# Fitting a helical minibinder to a fungal Ecp2-domain protein

A site that mixes greasy side chains, opposite charges and exposed backbone asks for different chemistry at nearly every turn of a binder's helix. This one had a leucine-rich patch, a loop bearing a histidine, and a stretch where arginines lay near acidic residues. Burying any polar group costs it its water, so the problem was to offer each a suitable partner at a suitable distance.

The target was an Ecp2 effector protein domain-containing protein from Sordariomycetidae, possibly just one domain of it: MHLPSTLALLASYFGLTTALHLPDGVWEGTILSNGTYSIKAADAPDSDSFLVEPTTSSTPKRSGPIAKRYVGCFGYQLDASGVDAAVVGLKNWAGSGHTLTSGDKNTFLAVSAEGMIVYYCIDAPRSSGNLDVDDVNYALAQMDATCRRYEASYFKWDGSVEIVGKGRAGDNVCV

The starting design was a 78-residue minibinder: NKYKGMTKEEREKEKEKEVLEKEEEELNKIMRGIMKEMNKLFKKGSPKSLERYLELSEIYEEVNKIVLEVSEKWQAAK

Folding the sequences together gives this model.
Amino acid sequence: MHLPSTLALLASYFGLTTALHLPDGVWEGTILSNGTYSIKAADAPDSDSFLVEPTTSSTPKRSGPIAKRYVGCFGYQLDASGVDAAVVGLKNWAGSGHTLTSGDKNTFLAVSAEGMIVYYCIDAPRSSGNLDVDDVNYALAQMDATCRRYEASYFKWDGSVEIVGKGRAGDNVCV
Amino acid sequence: NKYKGMTKEEREKEKEKEVLEKEEEELNKIMRGIMKEMNKLFKKGSPKSLERYLELSEIYEEVNKIVLEVSEKWQAAK
């Protein structure tokens, strides 16, 4: 059974509403107007998409407004092993440059590894961004300069729709 | 000696932060173990396996709530 088919079965059969508790893998998703995610495996572009509700109970809130417009810290420590594995996955996807294009809704590419996620987001409709390994390293360095190294966090390029972030499976993305 | 130059109050807060950081680390290891089992169950894909997957997902959420509480204490100790 393919991973996308199994997840669709789970959502359909059991009424799964847990958002990004995705199993390990590389997932492409869109954030619908009602806040639901439409997700599919990035390596199976012909596969069916399925709907997942993000969970509010596992979504940390930032401690007040972040004065810096390009980094947010969520104040909790992630698992180092999972983050490192997810970073490798995002770098493998990015390579020497990989374009992500949004349609009508915000779009993300999330790598799930050992309960952690590292993601790249196009935080606007009908927009594009290109991510390479150097971009991933840059974003991580910006987060590490402001937050604890393995803290849940994101970096947003100034004047851009592009975000790189890290969190837990089940966390909201693109926030 | 990383405590050099600290007042007594500063040393006590730093030690409290170190304890909380270790608690975060241990809870994250627990959550990683839960997710490893969830991945196995997802790959198996039987109705019983997927039912257990959902049970573990709920446990994962409960442990996550505890981690967030520990992290709030860490922030307060700053």

All structures and outcomes here were computed, with each predicted complex judged at its interface, and none was measured.

The binder began with two helices against the target. Its F42, L50 and L54 covered the hydrophobic patch around target L7, L10 and F14, while its Y53, Y60 and E61 met target H21. Farther along, binder E24 and R32 formed salt bridges with target R148 and D79. A script chose the mutations, and each variant was built on and compared with the incumbent, the best design up to that point.

## Q75N

Shortening binder Q75 to asparagine improved predicted binding. Near the end of the second helix, the glutamine had simply rested against target G75, whereas the asparagine hydrogen-bonded to that residue's backbone. Binder S71 also gained a hydrogen bond to the backbone of target Q77, although binder E61 lost one to target S57.

Glycine leaves its backbone accessible, and the shorter amide probably met it at a better distance. This variant became the incumbent.

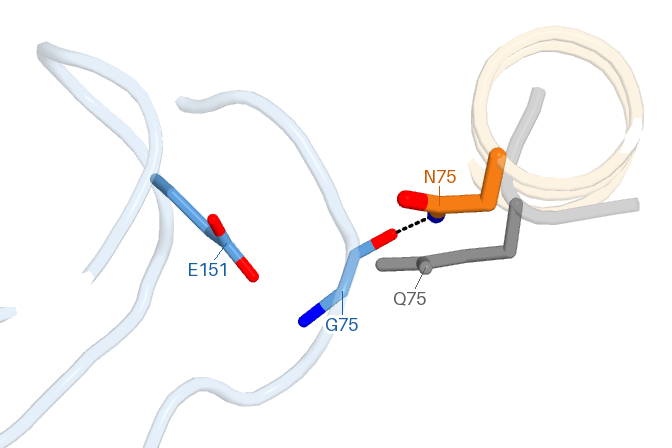
Q75N beside target G75 and E151, with the old side chain in gray, the new one in orange and target residues in blue. The close-ups each come from a single predicted structure, whose polar contacts are dashed; the text counts only contacts that most of the models share.

## G45M and W74L

The variant combining G45M and W74L came out far behind in the prediction, with no reliable placement on the target. Binder G45, in the loop between the helices, had only grazed target M1, T6 and L9, and binder W74 had lain against target R148.

Methionine may have strained a turn suited to glycine, or leucine may have been a poor substitute for an aromatic face beside arginine. The two effects could not be separated, and both mutations were dropped.

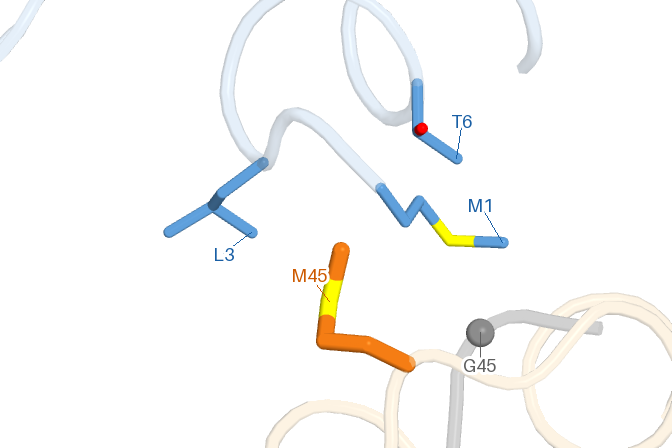
G45M with target M1, L3 and T6.

## E24K

Reversing the charge at binder position 24 was strongly disfavored by the calculation. The glutamate, on the first helix, had packed against target Q77 and formed a salt bridge with target R148. With lysine there, no credible complex emerged.

The likely cause was that an attraction to the arginine had become a repulsion. The incumbent kept E24.

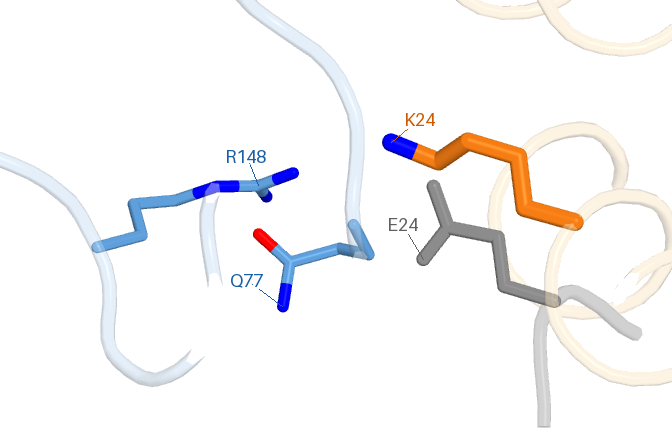
E24K with target Q77 and R148.

## S71A

With S71A, predicted binding was essentially unchanged. The serine, on the binder's second helix, had touched target Y76 and hydrogen-bonded to the backbone of target Q77. Alanine kept only the tyrosine contact, while binder E21 and E24 picked up hydrogen bonds to Q77.

The hydroxyl therefore seemed dispensable, perhaps because other groups could satisfy the same target residue. With no clear gain, serine stayed.

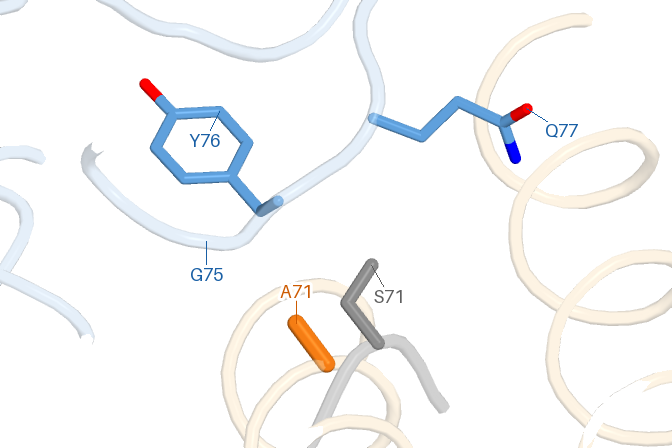
S71A with target G75, Y76 and Q77.

## E61H

Histidine in place of binder E61 was far inferior by the score. The glutamate, midway along the second helix, had packed against target H21 and hydrogen-bonded to it. The variant had no dependable docked arrangement.

A rigid ring may have fitted poorly beside the target's own histidine, where a flexible chain could adapt, but there were no new contacts to confirm this. The mutation was discarded.

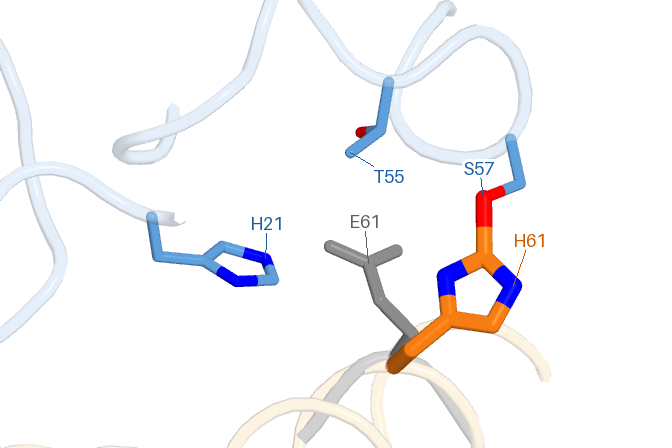
E61H with target H21, T55 and S57.

## E21D and K43R

Together, E21D and K43R reduced predicted binding. Both lay on the binder's first helix. E21 had only brushed target R148, and the aspartate formed a salt bridge with it, while position 43 remained at the fringe of target M1 with either side chain.

Elsewhere, binder N64 lost its packing against target R168 and binder S71 its bond to the Q77 backbone, although binder E24 and E61 gained hydrogen bonds. The new salt bridge evidently did not guarantee a better interface. Neither mutation could be blamed individually, and neither was kept.

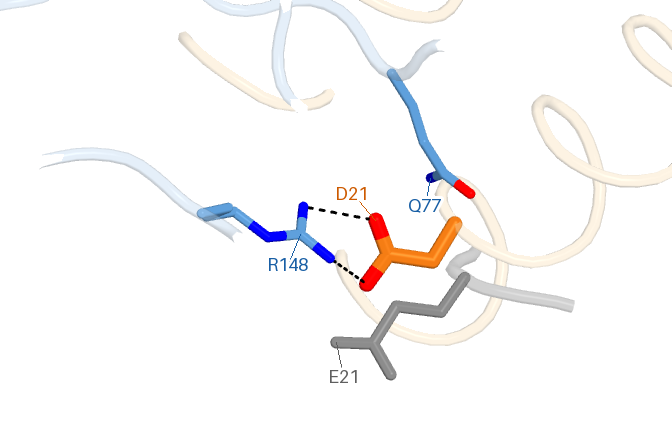
E21D with target Q77 and R148.

## E24Q and L50F

The calculation heavily disfavored the pairing of E24Q with L50F, and could not settle on a bound position. Glutamine removed the charge that binder E24 had offered target R148. Phenylalanine added bulk where binder L50 had nestled against target L9, L10 and F14.

Losing the salt bridge would fit the E24K result, but crowding of the hydrophobic patch was also possible. The incumbent stood.

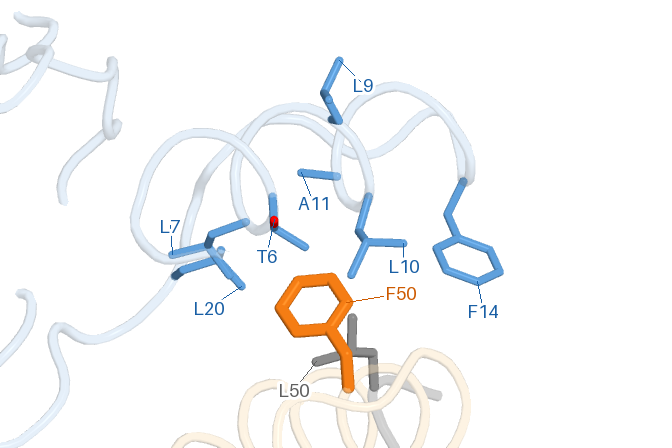
L50F among target T6, L7, L9, L10, A11, F14 and L20.

## S57N

Asparagine at binder position 57 came out ahead in the prediction. The serine, on the second helix, had hydrogen-bonded to target H21. The asparagine bonded to the backbone of target A19 and H21 and also packed against target L20.

An amide reaches farther than a hydroxyl and has separate donor and acceptor groups, which plausibly suited the exposed backbone of this loop. S57N joined Q75N in the incumbent.

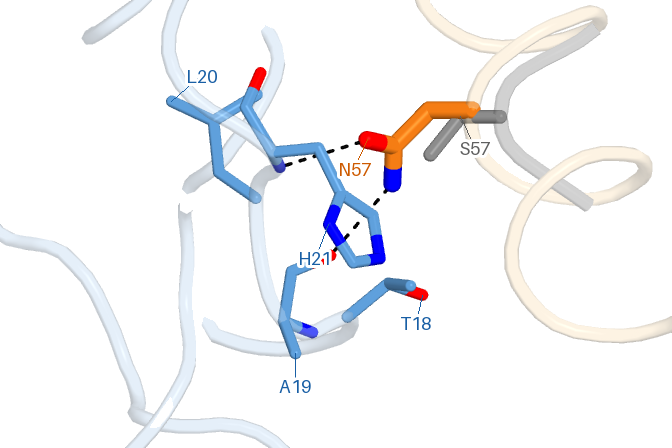
S57N with target T18, A19, L20 and H21.

## E21D with N57 in place

Made alone on the new incumbent, E21D was markedly inferior by the score. Once more a marginal contact with target R148 became a salt bridge, and the binder residue's backbone now bonded to target Q77.

However, binder E61 lost its packing on target H21, N64 its packing on target R168, and S71 its bond to target Q77. Aspartate favors helices less than glutamate does, and its shorter reach may have shifted the binder. The mutation was rejected.

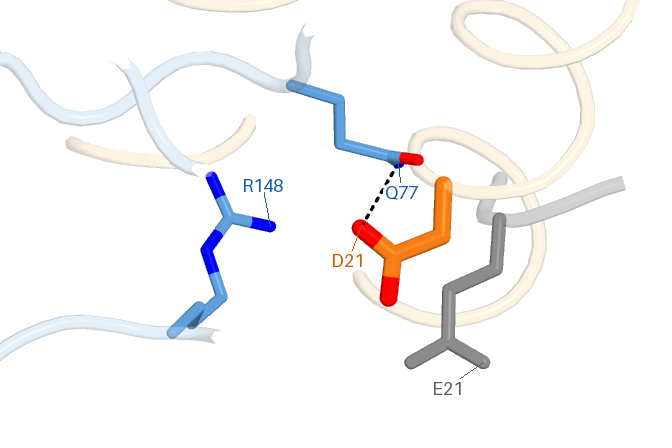
E21D with target Q77 and R148.

## W74R

Replacing binder W74 with arginine sharply reduced predicted binding. The tryptophan had packed against target R148. The arginine found a hydrogen bond to the backbone of target G75, but put a positive charge close to R148, and the salt bridge from binder E24 disappeared.

An aromatic ring can stack favorably on arginine, so this mutation probably traded a good contact for repulsion. W74 was retained.

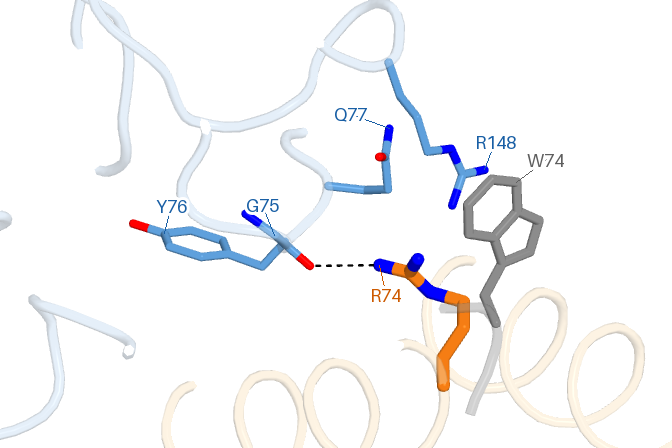
W74R with target G75, Y76, Q77 and R148.

## E61M and N64E

The double mutant E61M and N64E, on the binder's second helix, was superior by the score. Methionine gave up the hydrogen bond from position 61 to target H21 but packed against both H21 and target T55. At position 64, a hydrogen bond to target R168 became a salt bridge, and the new glutamate also bonded to H21, despite lying near the like charge of target D171.

The pair seemed to divide the work, with one residue packing and the other supplying polar partners, though neither could be credited alone. It also suggested that E61H had suffered from more than the loss of an acid. Both mutations entered the incumbent.

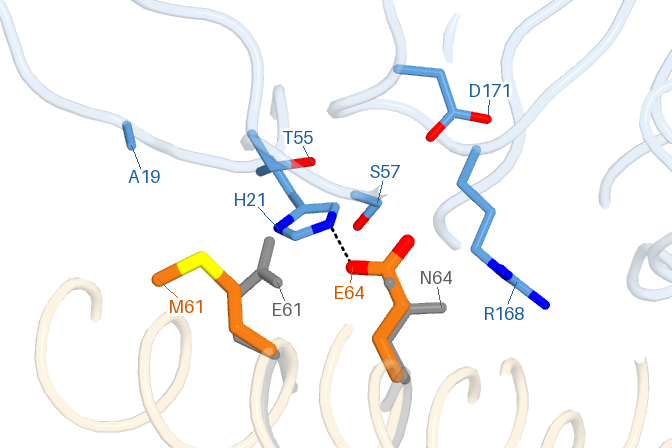
E61M and N64E with target A19, H21, T55, S57, R168 and D171.

## E21D with M61 and E64 in place

On this background, E21D came out behind in the prediction. Binder E21 now had a backbone hydrogen bond to target Q77, which the aspartate exchanged for a salt bridge with target R148. No other contacts changed.

Every variant containing D21 had formed that bridge and lost ground, consistent with a cost in helix stability or geometry that the contacts did not reveal. Glutamate remained.

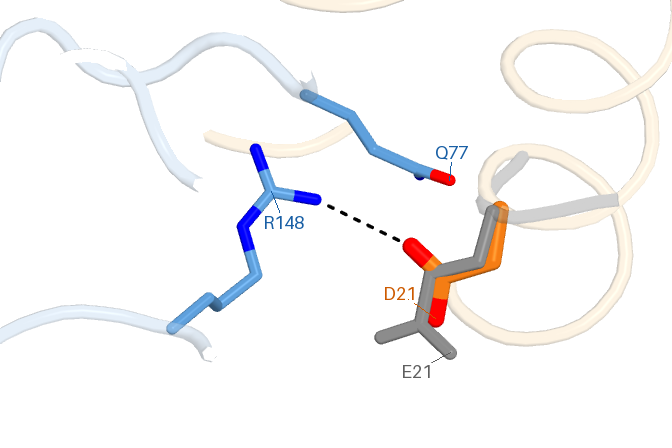
E21D with target Q77 and R148.

## V67Y

Enlarging binder V67 to tyrosine was strongly disfavored by the calculation. The valine, on the second helix, had hardly reached target R168. The tyrosine packed against target Y76 and R168 and hydrogen-bonded to the backbone of target Q77.

Meanwhile, binder E24 lost its own packing and backbone bond with Q77. The ring may have displaced a more useful interaction, and it was not carried forward.

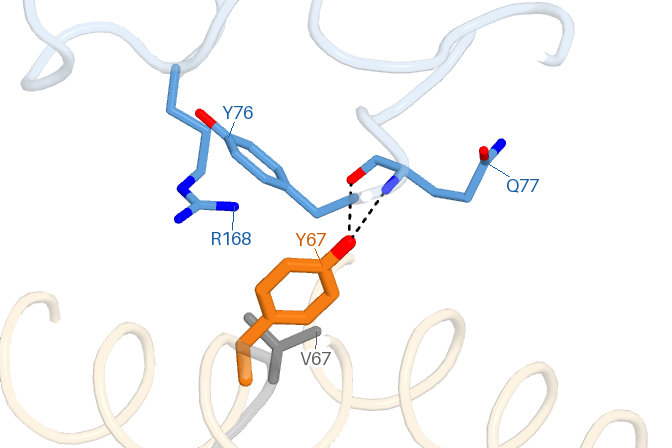
V67Y with target Y76, Q77 and R168.

## M35N

Predicted binding fell steeply with M35N. The methionine, on the binder's first helix, had packed against target E114 and G115. Asparagine kept those contacts and added hydrogen bonds to target H21 and D24, but binder N57 and E64 each lost a hydrogen bond to H21.

The new amide may have competed for a histidine that was already well served, while being costlier to bury than methionine. The incumbent was unchanged.

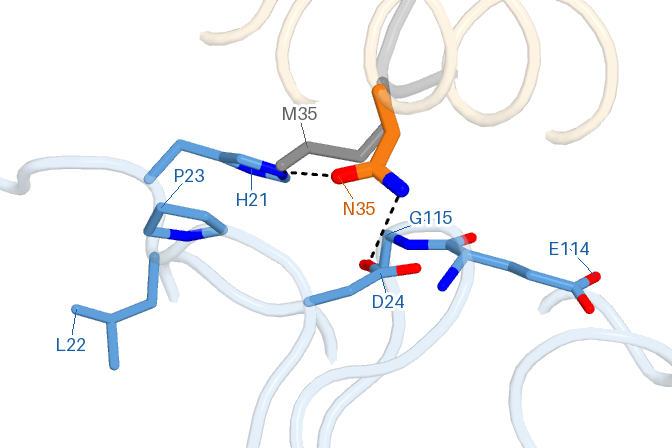
M35N with target H21, L22, P23, D24, E114 and G115.

## N39H

The N39H variant was far inferior by the score. Binder N39, on the first helix, had hydrogen-bonded to both the side chain and the backbone of target D24. Histidine still touched that residue but made neither bond.

The compact amide apparently had a geometry that the ring could not reproduce, so asparagine was kept.

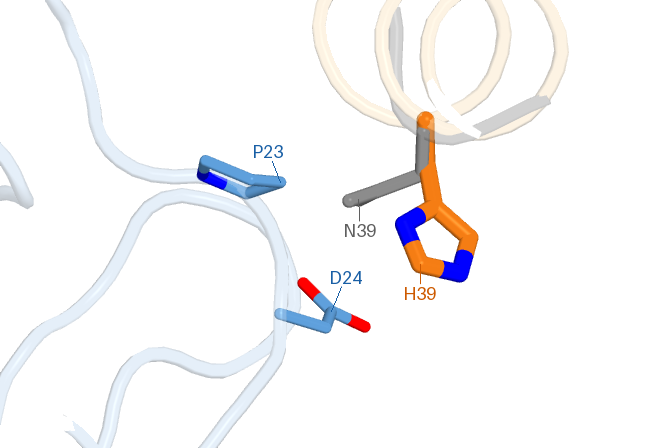
N39H with target P23 and D24.

## The final design

The best design carried S57N, E61M, N64E and Q75N. It came out far ahead of the start in the prediction, and its interface was modelled with confidence.

Its sequence was: NKYKGMTKEEREKEKEKEVLEKEEEELNKIMRGIMKEMNKLFKKGSPKSLERYLELNEIYMEVEKIVLEVSEKWNAAK

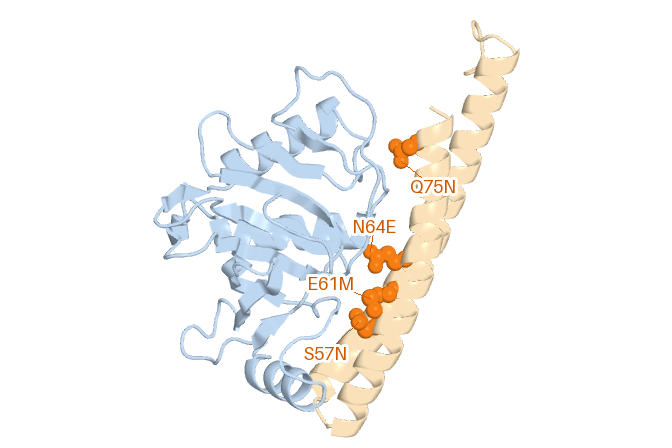
The final complex, with the target in pale blue, the binder in pale orange and the side chains that differ from the start as orange spheres.

## What this target wants from a binder

Around target R148, the predictions favored glutamate at binder position 24 and tryptophan at 74, and disfavored a positive charge at either. They also favored asparagines at 39, 57 and 75, each bonding to exposed target backbone. Near target H21 and R168, they favored methionine at 61 together with glutamate at 64, as well as methionine at 35.

Binder F42, L50 and L54 covered the hydrophobic patch throughout the accepted designs, and R32 paired with target D79, though none was tested alone. Position 71 tolerated either serine or alanine.

The calculations argued against histidine at 39 or 61, aspartate at 21, asparagine at 35 and tyrosine at 67. The last three all gained contacts and still fell behind, so a new bond was best judged alongside what it might cost the helix and the neighboring interactions.